The target is the thiamine pyrophosphate enzyme, N-terminal TPP-binding domain-containing protein from Betaproteobacteria.

Target sequence: MDIARYSISATCAAAALQRNRVDHVVTVPDWVQLALHDRLNKGVDGIAVISCSNENQVVTVAAGLTIGGKRPLVMMQNQGLYNCFNTLRAISLDARIPMVFMVGQFGREFENIGRPAIQSRRTMVRIAEPFLRAVDVPFYCLDMEADMAKMDVAFEQAEAERTAVVLLVSAPMAWR

Starting minibinder sequence: MKELTLEEYIKELKEDYDDVTVSVDLFEGYVVIIVYDKDGDPVDQFLGNPLEKDEDGNIIATLFNGDGLVVKVRLK

Predicted structure:
């Protein structure tokens, strides 16, 4: 198995953020997406990084930015998505503030990368897709670099439907 | 896939990179390794499978990074 096939480079991800006119990344620490965090902290033109102490704060800060006419991307890990879901529900599902989440599938065992997440030995990985389906939150899986085009779809859909859209990052990002 | 001790692998990483610090953490039962350059910036990262035991009782971590490197290490 060639796991490199499933890892998205920080370069590709940063380009997708710029292409989508993201002006802020609102985030908590994220092991899966560490390479992108490093790239953002070193500076990507037009993008400011706001680090929060928890995922609920991330969602509320992103909501304020959106109301203020800014275009944030929210970054966190799968357990953070579960932790902040009530805030996501209130802001994006009820108040209909569009929001795009980029969520790392932390805890995913090596043998599951490239296979259906529902087959993972780890609850935090297995439940992400069924949970999002059950609560009517659209999502896309980012399993390889070509899938970064799904970020474009996610922003269009979030705006058109005035809802949350989640991008699930399958494997640790590459420093390329 | 390599099989060596965690200490041997840390030494190998320090030899493969110039002037780096290697951080090892155990987070939620997973080994996480981060390689930092001299300025404190991360330049590589390994995430691990859940810890396992081999037939001899050794604690084993399978580690992988975003560039497709896979290594198996013993923790004791």
């Amino acid at each position: 198995m060639d796991i490199a096939r499933y890892s998205i480079s920080a370069t590709c991800a940063a380009a997708a953020l710029q292409r989508n006119r993201v002006d802020h990344v609102v985030t908590v620490p994220d092991w899966v997406q560490l390479a992108l965090h490093d790239r953002l902290n070193k500076g990507v033109d037009g993008i400011a990084v706001i680090s929060c102490s928890n995922e609920n704060q991330v969602v509320t800060v992103a909501a304020g930015l959106t109301i203020g006419g800014k275009r944030p991307l929210v970054m966190m890990q799968n357990q953070g998505l579960y932790n902040c879901f009530n805030t996501l529900r209130a802001i994006s599902l009820d108040a209909r503030i569009p929001m795009v989440f980029m969520v790392g599938q932390f805890g995913r065992e090596f043998e599951n990368i490239g296979r259906p997440a529902i087959q993972s030995r780890r609850t935090m990985v297995r439940i992400a897709e069924p949970f999002l389906r059950a609560v009517d939150v659209p999502f896309y899986c980012l399993d390889m670099e070509a899938d970064m085009a799904k970020m474009d779809v996610a922003f269009e859909q979030a705006e058109a439907e005035r809802t949350a859209v989640v991008l699930l990052v399958s494997a640790p990002m590459a420093w390329r | 896939m390599k099989e060596l001790t965690l200490e041997e692998y840390i030494k190998e990483l320090k030899e493969d990179y110039d002037d780096v610090t290697v951080s090892v953490d155990l987070f939620e039962g997973y080994v996480v390794i981060i390689v930092y350059d001299k300025d404190g910036d991360p330049v590589d990262q390994f995430l691990g499978n859940p810890l396992e035991k081999d037939e001899d009782g050794n604690i084993i971590a399978t580690l992988f990074n975003g560039d497709g490197l896979v290594v198996k290490v013993r923790l004791k």

All structures and binding changes described here are computed predictions, not experimental observations.

The first trial combines Tyr30→Trp, Asp44→Ser and Gly68→Lys in the binder. Tyr30, in a loop, rests against target Phe106, Gly107 and Arg122 and hydrogen-bonds to the latter two. On the binder's strands, Asp44 grazes target Trp175, and Gly68 grazes target Ile3 and Ala4. The variant is expected to bind far more weakly than the starting design, which remains the current lead. No reliable bound structure emerges, so the loss cannot be traced to any one substitution.

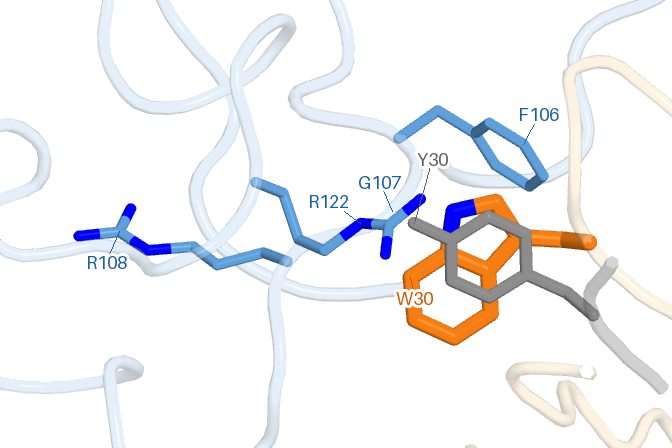
Tyr30→Trp beside target Phe106, Gly107 and Arg122, with the old side chain gray, the new one orange and target residues blue. Throughout, dashed lines are the polar contacts of just the one model drawn; the description keeps to bonds found in a majority of the models.

Trial 2 makes Asn49→Ser in a binder loop, where the asparagine touches target Glu109 and hydrogen-bonds to Glu111 and the Phe110 backbone. Predicted affinity increases, and the variant becomes the current lead. Serine keeps the Glu109 contact but bonds instead to target Arg122 and the Gly107 backbone. Nearby, binder Gly29 gains a backbone hydrogen bond to Arg122, and binder Tyr30 transfers its bond from Gly107 to the backbone of target Arg108. The shorter polar side chain probably lets both binder loops settle better against this part of the target.

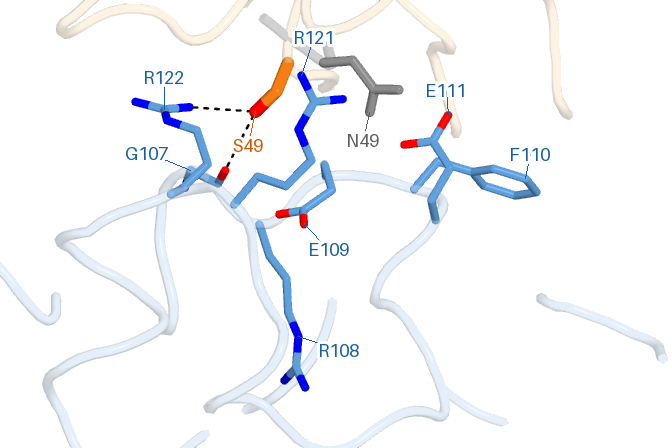
Asn49→Ser among target Gly107, Glu109, Phe110, Glu111 and Arg122.

Trial 3, Ser49→Arg, replaces the hydroxyl that bonds to target Gly107 and Arg122. The result is a large predicted loss of affinity, and serine stays. The binder can no longer be placed with confidence. A long, positive side chain plausibly both crowds the site and repels target Arg122.

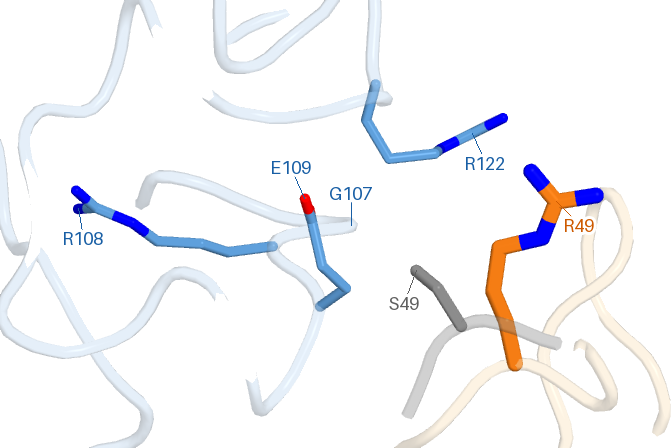
Ser49→Arg with target Gly107, Arg108, Glu109 and Arg122.

Trial 4 brings together Gly29→Lys, Asp44→Ile and Glu52→Asn. The glycine backbone bonds to target Arg122, the aspartate brushes target Trp175, and the glutamate, on a strand, lies near the like-charged target Glu111. In the current lead, this set seems highly unfavorable to predicted binding, and it is dropped. There is no dependable complex to inspect. Lysine near Arg122 could be repulsive, but its effect is not separated from the others.

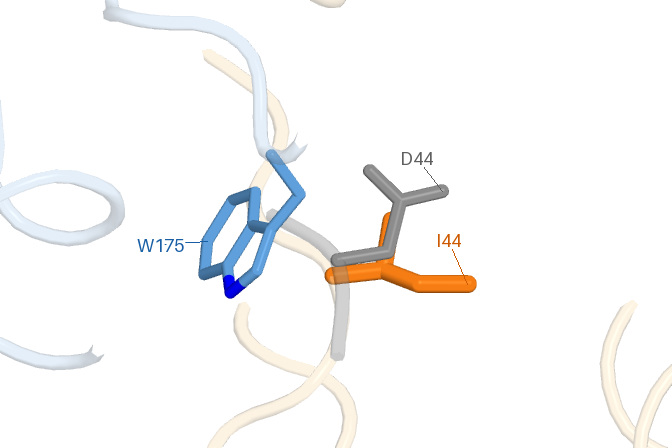
Asp44→Ile near target Trp175, with the variant overlaid on the earlier design's pose.

Trial 5 consists of Leu26→Glu, Phe27→Tyr and Pro50→Asp. The strand leucine and loop proline make no lasting contact with the target, while the loop phenylalanine lies against target Trp31 and Phe106. The variant is predicted to bind more weakly than the current lead and is set aside. Binder Tyr27 retains only Trp31. Binder Asp50 touches target Glu109, bonds to the Phe110 backbone and forms a salt bridge with Arg121, but it also approaches the negative Glu111. Meanwhile, the hydrogen bonds from binder Gly29 and Tyr30 disappear, and these costs may outweigh the new contacts.

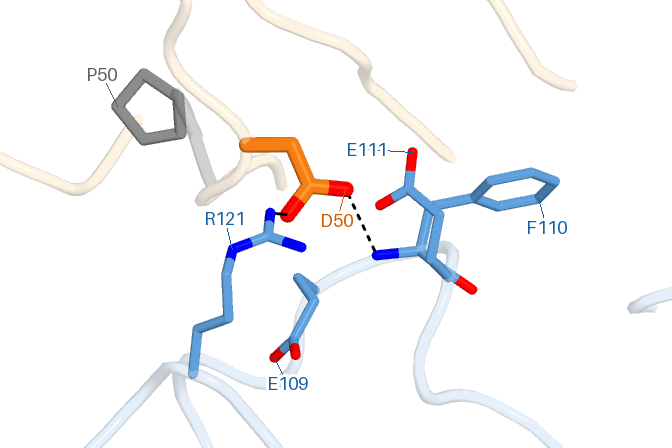
Pro50→Asp with target Glu109, Phe110, Glu111 and Arg121.

Trial 6 tests Gln45→Trp. From its strand, the glutamine hydrogen-bonds to the backbone of target Trp31 and sits against Leu34 and Trp175. Modelled affinity decreases sharply relative to the current lead, which is retained. The tryptophan only skims target Pro172 and Trp175, and the bond to Trp31 is gone, as are those made by binder Gly29 and Tyr30. The site apparently suits a compact amide that can reach the target backbone better than a bulky ring.

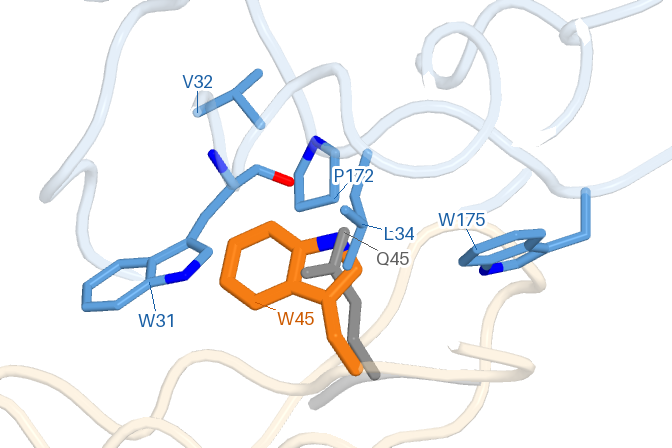
Gln45→Trp among target Trp31, Leu34, Pro172 and Trp175.

Trial 7 pairs Leu26→Glu with Tyr30→Phe. The leucine has no regular partner, whereas the tyrosine lies along target Phe106, Gly107 and Arg108 and bonds to the Arg108 backbone. The prediction is near parity in affinity, so the current lead stands. Binder Glu26 stays clear of the target, and Phe30 keeps target Phe106 and Gly107 while giving up Arg108. This suggests that the ring matters more here than its hydroxyl.

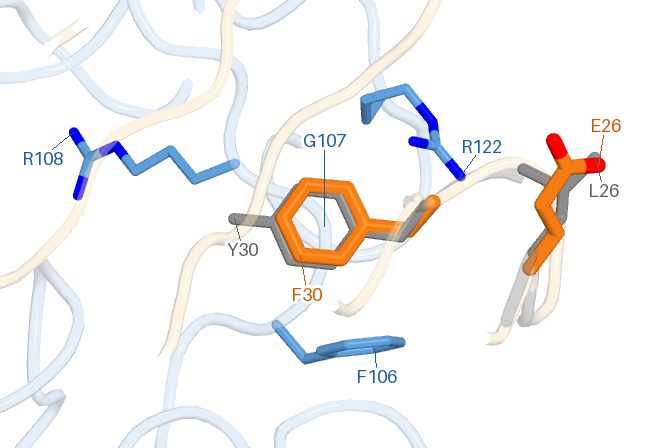
Tyr30→Phe and Leu26→Glu, shown with target Phe106, Gly107, Arg108 and Arg122.

Trial 8 introduces Glu7→Lys in the binder's helix, Ser49→Phe in the loop and Leu69→Tyr on a strand. Of the old residues, only the serine steadily engages the target, at Gly107, Glu109 and Arg122. The combination appears unfavorable to computed binding and is not kept. Binder Phe49 leans on Arg122 without either of serine's hydrogen bonds, and the other new residues find no stable partner. Backbone bonds from binder Gly29 to target Arg122 and from binder Leu51 to target Arg121 also vanish. Position 49 is the likeliest cause, though it is not isolated here.

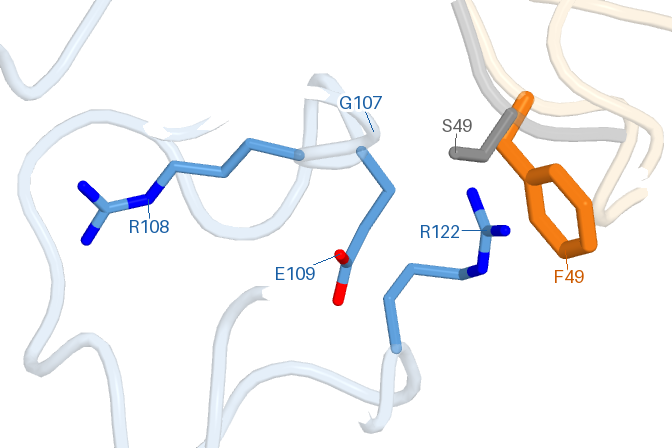
Ser49→Phe beside target Gly107, Arg108, Glu109 and Arg122.

Trial 9 makes two loop substitutions, Phe27→Leu and Asp67→Thr. The phenylalanine contacts target Trp31 and Phe106, and the aspartate lightly touches target Ala4, Ala174 and Arg176. The variant is expected to bind on par with the current lead and does not replace it. Leucine reaches both aromatic partners, while threonine remains at the fringe near Ala4 and Arg176. A nonaromatic hydrophobic side chain thus seems adequate at binder position 27.

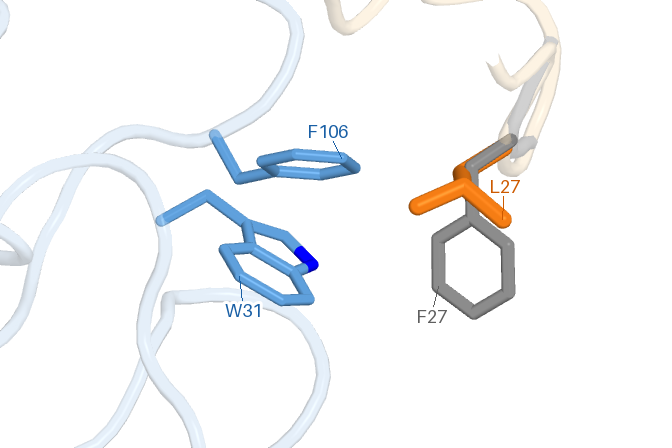
Phe27→Leu with target Trp31 and Phe106.

Trial 10 combines Tyr30→Val, Gln45→Trp and Gly66→Ser. The tyrosine lines target residues 106 to 108, the glutamine meets target Trp31, Leu34 and Trp175, and the loop glycine skirts several target residues, including Ser7 and Ala174. Predicted affinity falls steeply, leaving the current lead in place. On the target, valine reaches only Phe106, tryptophan rests on Pro172 and Trp175 without bonding to Trp31, and the new serine touches Ala174. Binder Ser49 also loses its bonds to target Gly107 and Arg122. Since Gln45→Trp is very costly alone, it could account for much of this result.

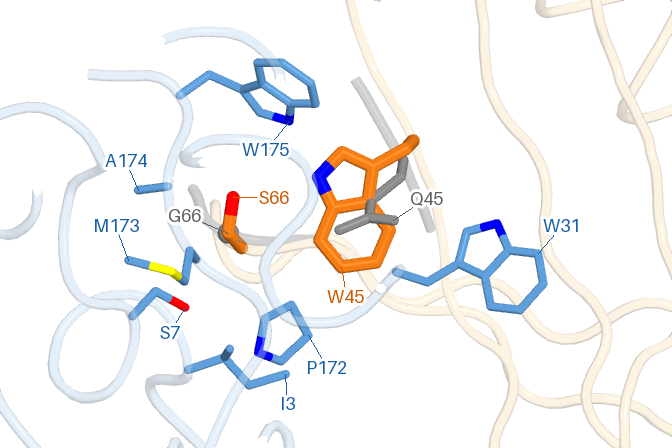
Gln45→Trp and Gly66→Ser with target Ser7, Trp31, Pro172, Ala174 and Trp175.

Trial 11 combines Gly29→Asp, Tyr30→Phe and Gln45→Asn. The old residues hydrogen-bond to target Arg122, the Arg108 backbone and the Trp31 backbone, respectively. The outcome is a predicted affinity gain, and all three substitutions enter the current lead. Binder Asp29 forms a salt bridge with Arg122, and the new phenylalanine rests on target Phe106. Binder Asn45 preserves glutamine's contacts and adds a hydrogen bond to target Trp175. Packing shifts as well: binder Leu47 gains target Trp31 and Val32, while binder Phe27 leaves Phe106 and binder Ile34 leaves Trp31. Tyr30→Phe looks roughly neutral in trial 7, so the charge pair and the shorter amide are the more plausible contributors, although neither is tested alone.

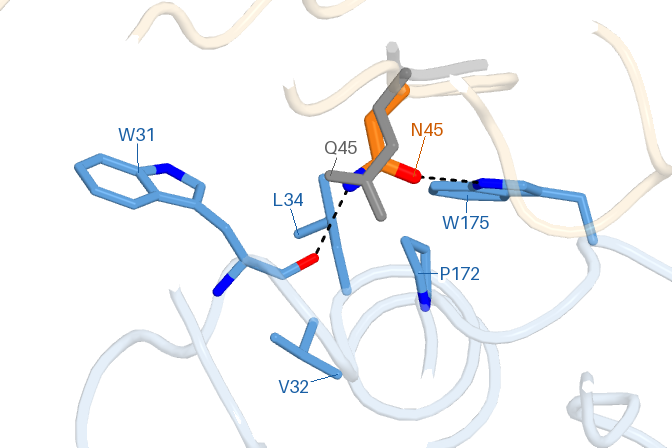
Gln45→Asn among target Trp31, Val32, Leu34 and Trp175.

Trial 12 makes Leu26→Glu by itself, at a strand position with no persistent target contact. The substitution seems inconsequential for predicted binding and is not carried forward. Glutamate finds no partner either, which probably explains why its charge matters so little.

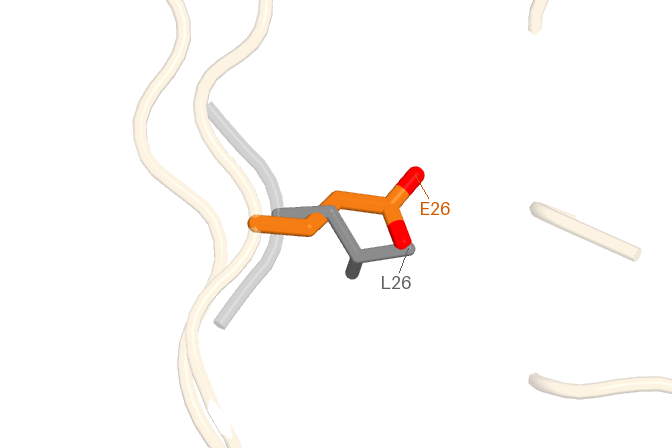
Leu26→Glu, with no target residue near enough to be drawn.

Trial 13 pairs Pro42→Ile with Leu69→Tyr. The loop proline sits against target Asp38 and Trp175, while the leucine makes no sustained contact. The variant is predicted to bind more strongly than the current lead and takes its place. Binder Ile42 touches only Trp175, and Tyr69 remains unengaged. Contacts from binder Asp41 to target Lys42 and from binder Asp67 to target Ala174 are lost. Isoleucine may fit the nonpolar indole ring better, but the contacts do not explain the gain, and neither substitution can claim it alone.

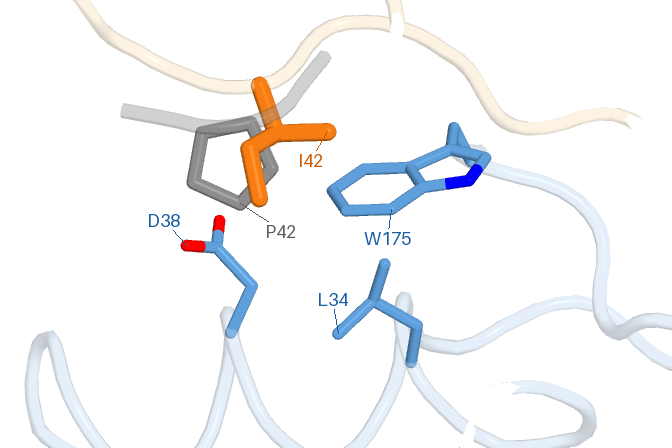
Pro42→Ile with target Leu34, Asp38 and Trp175.

Trial 14 introduces Asp29→His, Ser49→His and Phe64→Ile. The aspartate and serine both hold target Arg122, the serine also bonds to Gly107, and the strand phenylalanine nestles among target Glu109, Phe110, Ile113 and Pro172. Computed affinity decreases greatly, and the current lead is unchanged. The binder shifts on the target, with His29 disengaged, His49 lying along target residues 106 to 108 and still bonded to Gly107, and Ile64 touching only target Ile3 and Phe110. The salt bridge from binder Glu52 to target Arg121 also breaks. Lost charge pairing and reduced hydrophobic coverage may both contribute.

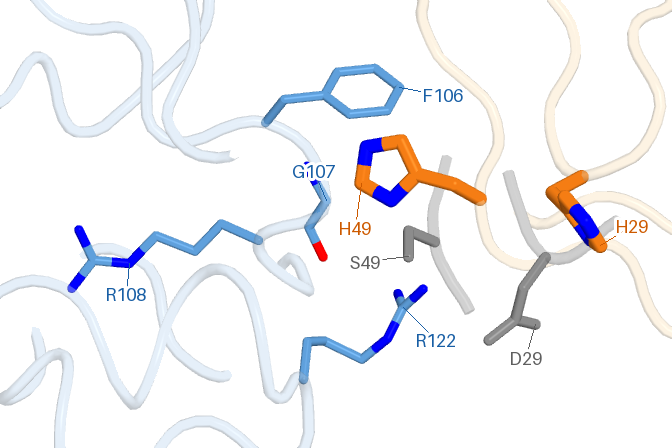
Ser49→His and Asp29→His with target Phe106, Gly107, Arg108 and Arg122.

Trial 15, Glu52→Trp, changes the strand residue that pairs with target Arg121. It gives a large predicted affinity loss, so glutamate stays. No trustworthy bound arrangement is found. Tryptophan cannot form the salt bridge, and its bulk may add to the cost.

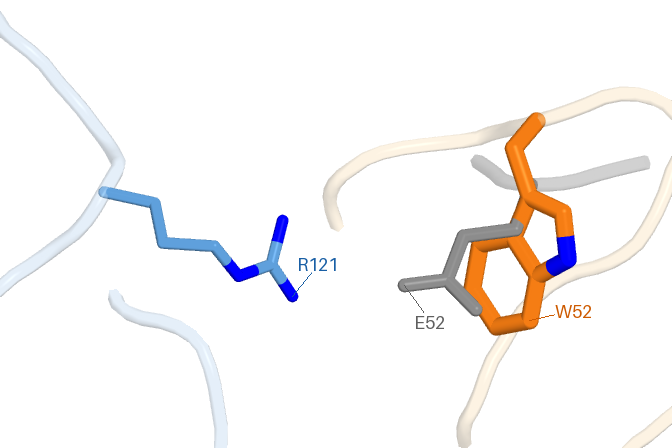
Glu52→Trp beside target Arg121.

Trial 16 makes Leu47→Trp on a binder strand, where the leucine fits among target Trp31, Val32, Phe106 and Pro172. The substitution appears unfavorable to modelled binding and is discarded. Tryptophan keeps the last three partners and reaches target Arg108, bonding to its backbone, but it loses Trp31. The added hydrogen bond seemingly fails to compensate for a poorer fit in this hydrophobic patch.

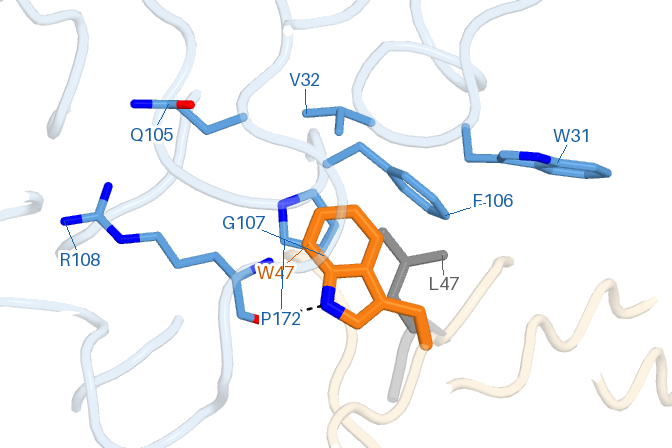
Leu47→Trp among target Trp31, Val32, Phe106, Arg108 and Pro172.

Trial 17 tests Gly66→Ser alone, at a loop residue whose backbone now hydrogen-bonds to target Ser7. The variant is expected to bind far more weakly than the current lead, which keeps its glycine. The complex is too uncertain to show new contacts. There may be little room for a side chain here, or the loop may need a backbone conformation that glycine adopts most easily.

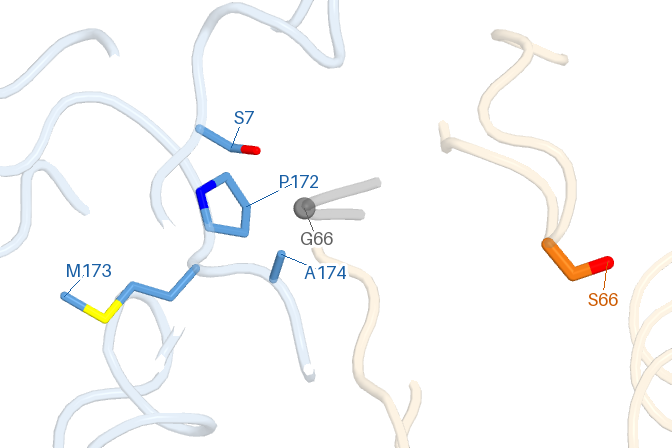
Gly66→Ser overlaid on the earlier design's pose, with target Ser7, Pro172, Met173 and Ala174.

Trial 18 groups Phe27→Leu, Leu47→Asp and Ser49→Thr. The phenylalanine touches target Trp31, binder Leu47 occupies the adjoining hydrophobic patch, and the serine bonds to target Gly107 and Arg122. Predicted affinity drops far below that of the current lead, and the set is rejected. No convincing placement of the binder results. Burying a carboxylate among nonpolar residues is a likely penalty, though the other substitutions may share responsibility.

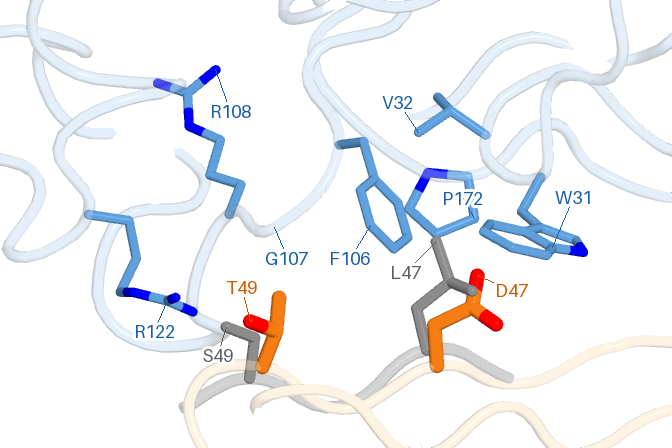
Ser49→Thr and Leu47→Asp overlaid on the earlier design's pose, with target Trp31, Val32, Phe106, Gly107, Arg122 and Pro172.

The best design overall comes from trial 13 and carries Gly29→Asp, Tyr30→Phe, Pro42→Ile, Gln45→Asn, Asn49→Ser and Leu69→Tyr. It is predicted to bind far better than the starting design, and its interface is modelled with confidence.

Final sequence: MKELTLEEYIKELKEDYDDVTVSVDLFEDFVVIIVYDKDGDIVDNFLGSPLEKDEDGNIIATLFNGDGYVVKVRLK

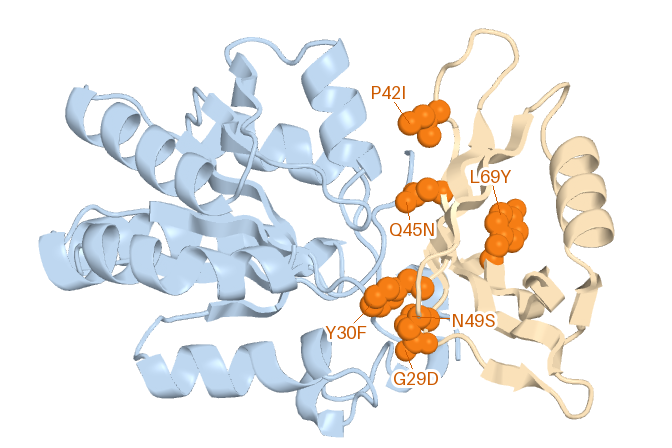
The whole final complex, with the target pale blue, the binder pale orange and the side chains that differ from the start as orange spheres.

The predictions favor a binder that covers the target's nonpolar surface with closely fitted side chains. Binder Leu47 suits the patch formed by target Trp31, Val32, Phe106 and Pro172, flanked by a hydrophobic residue at binder position 27 and phenylalanine or tyrosine at 30. Binder Phe64 covers target Phe110 and Ile113, and binder Ile42 meets target Trp175, although neither contribution is isolated.

Around this surface, the predictions favor short polar side chains and complementary charges. Serine at binder position 49 links target Gly107 and Arg122, an amide at binder position 45 reaches the backbone of target Trp31, and acidic residues at binder positions 29 and 52 pair with target Arg122 and Arg121. Binder position 66 is best left as glycine, while 26 accepts leucine or glutamate. The predictions argue against bulky replacements at binder positions 45, 47, 49 and 52 and, more tentatively, against positive charge near target Arg122 or negative charge within the hydrophobic patch.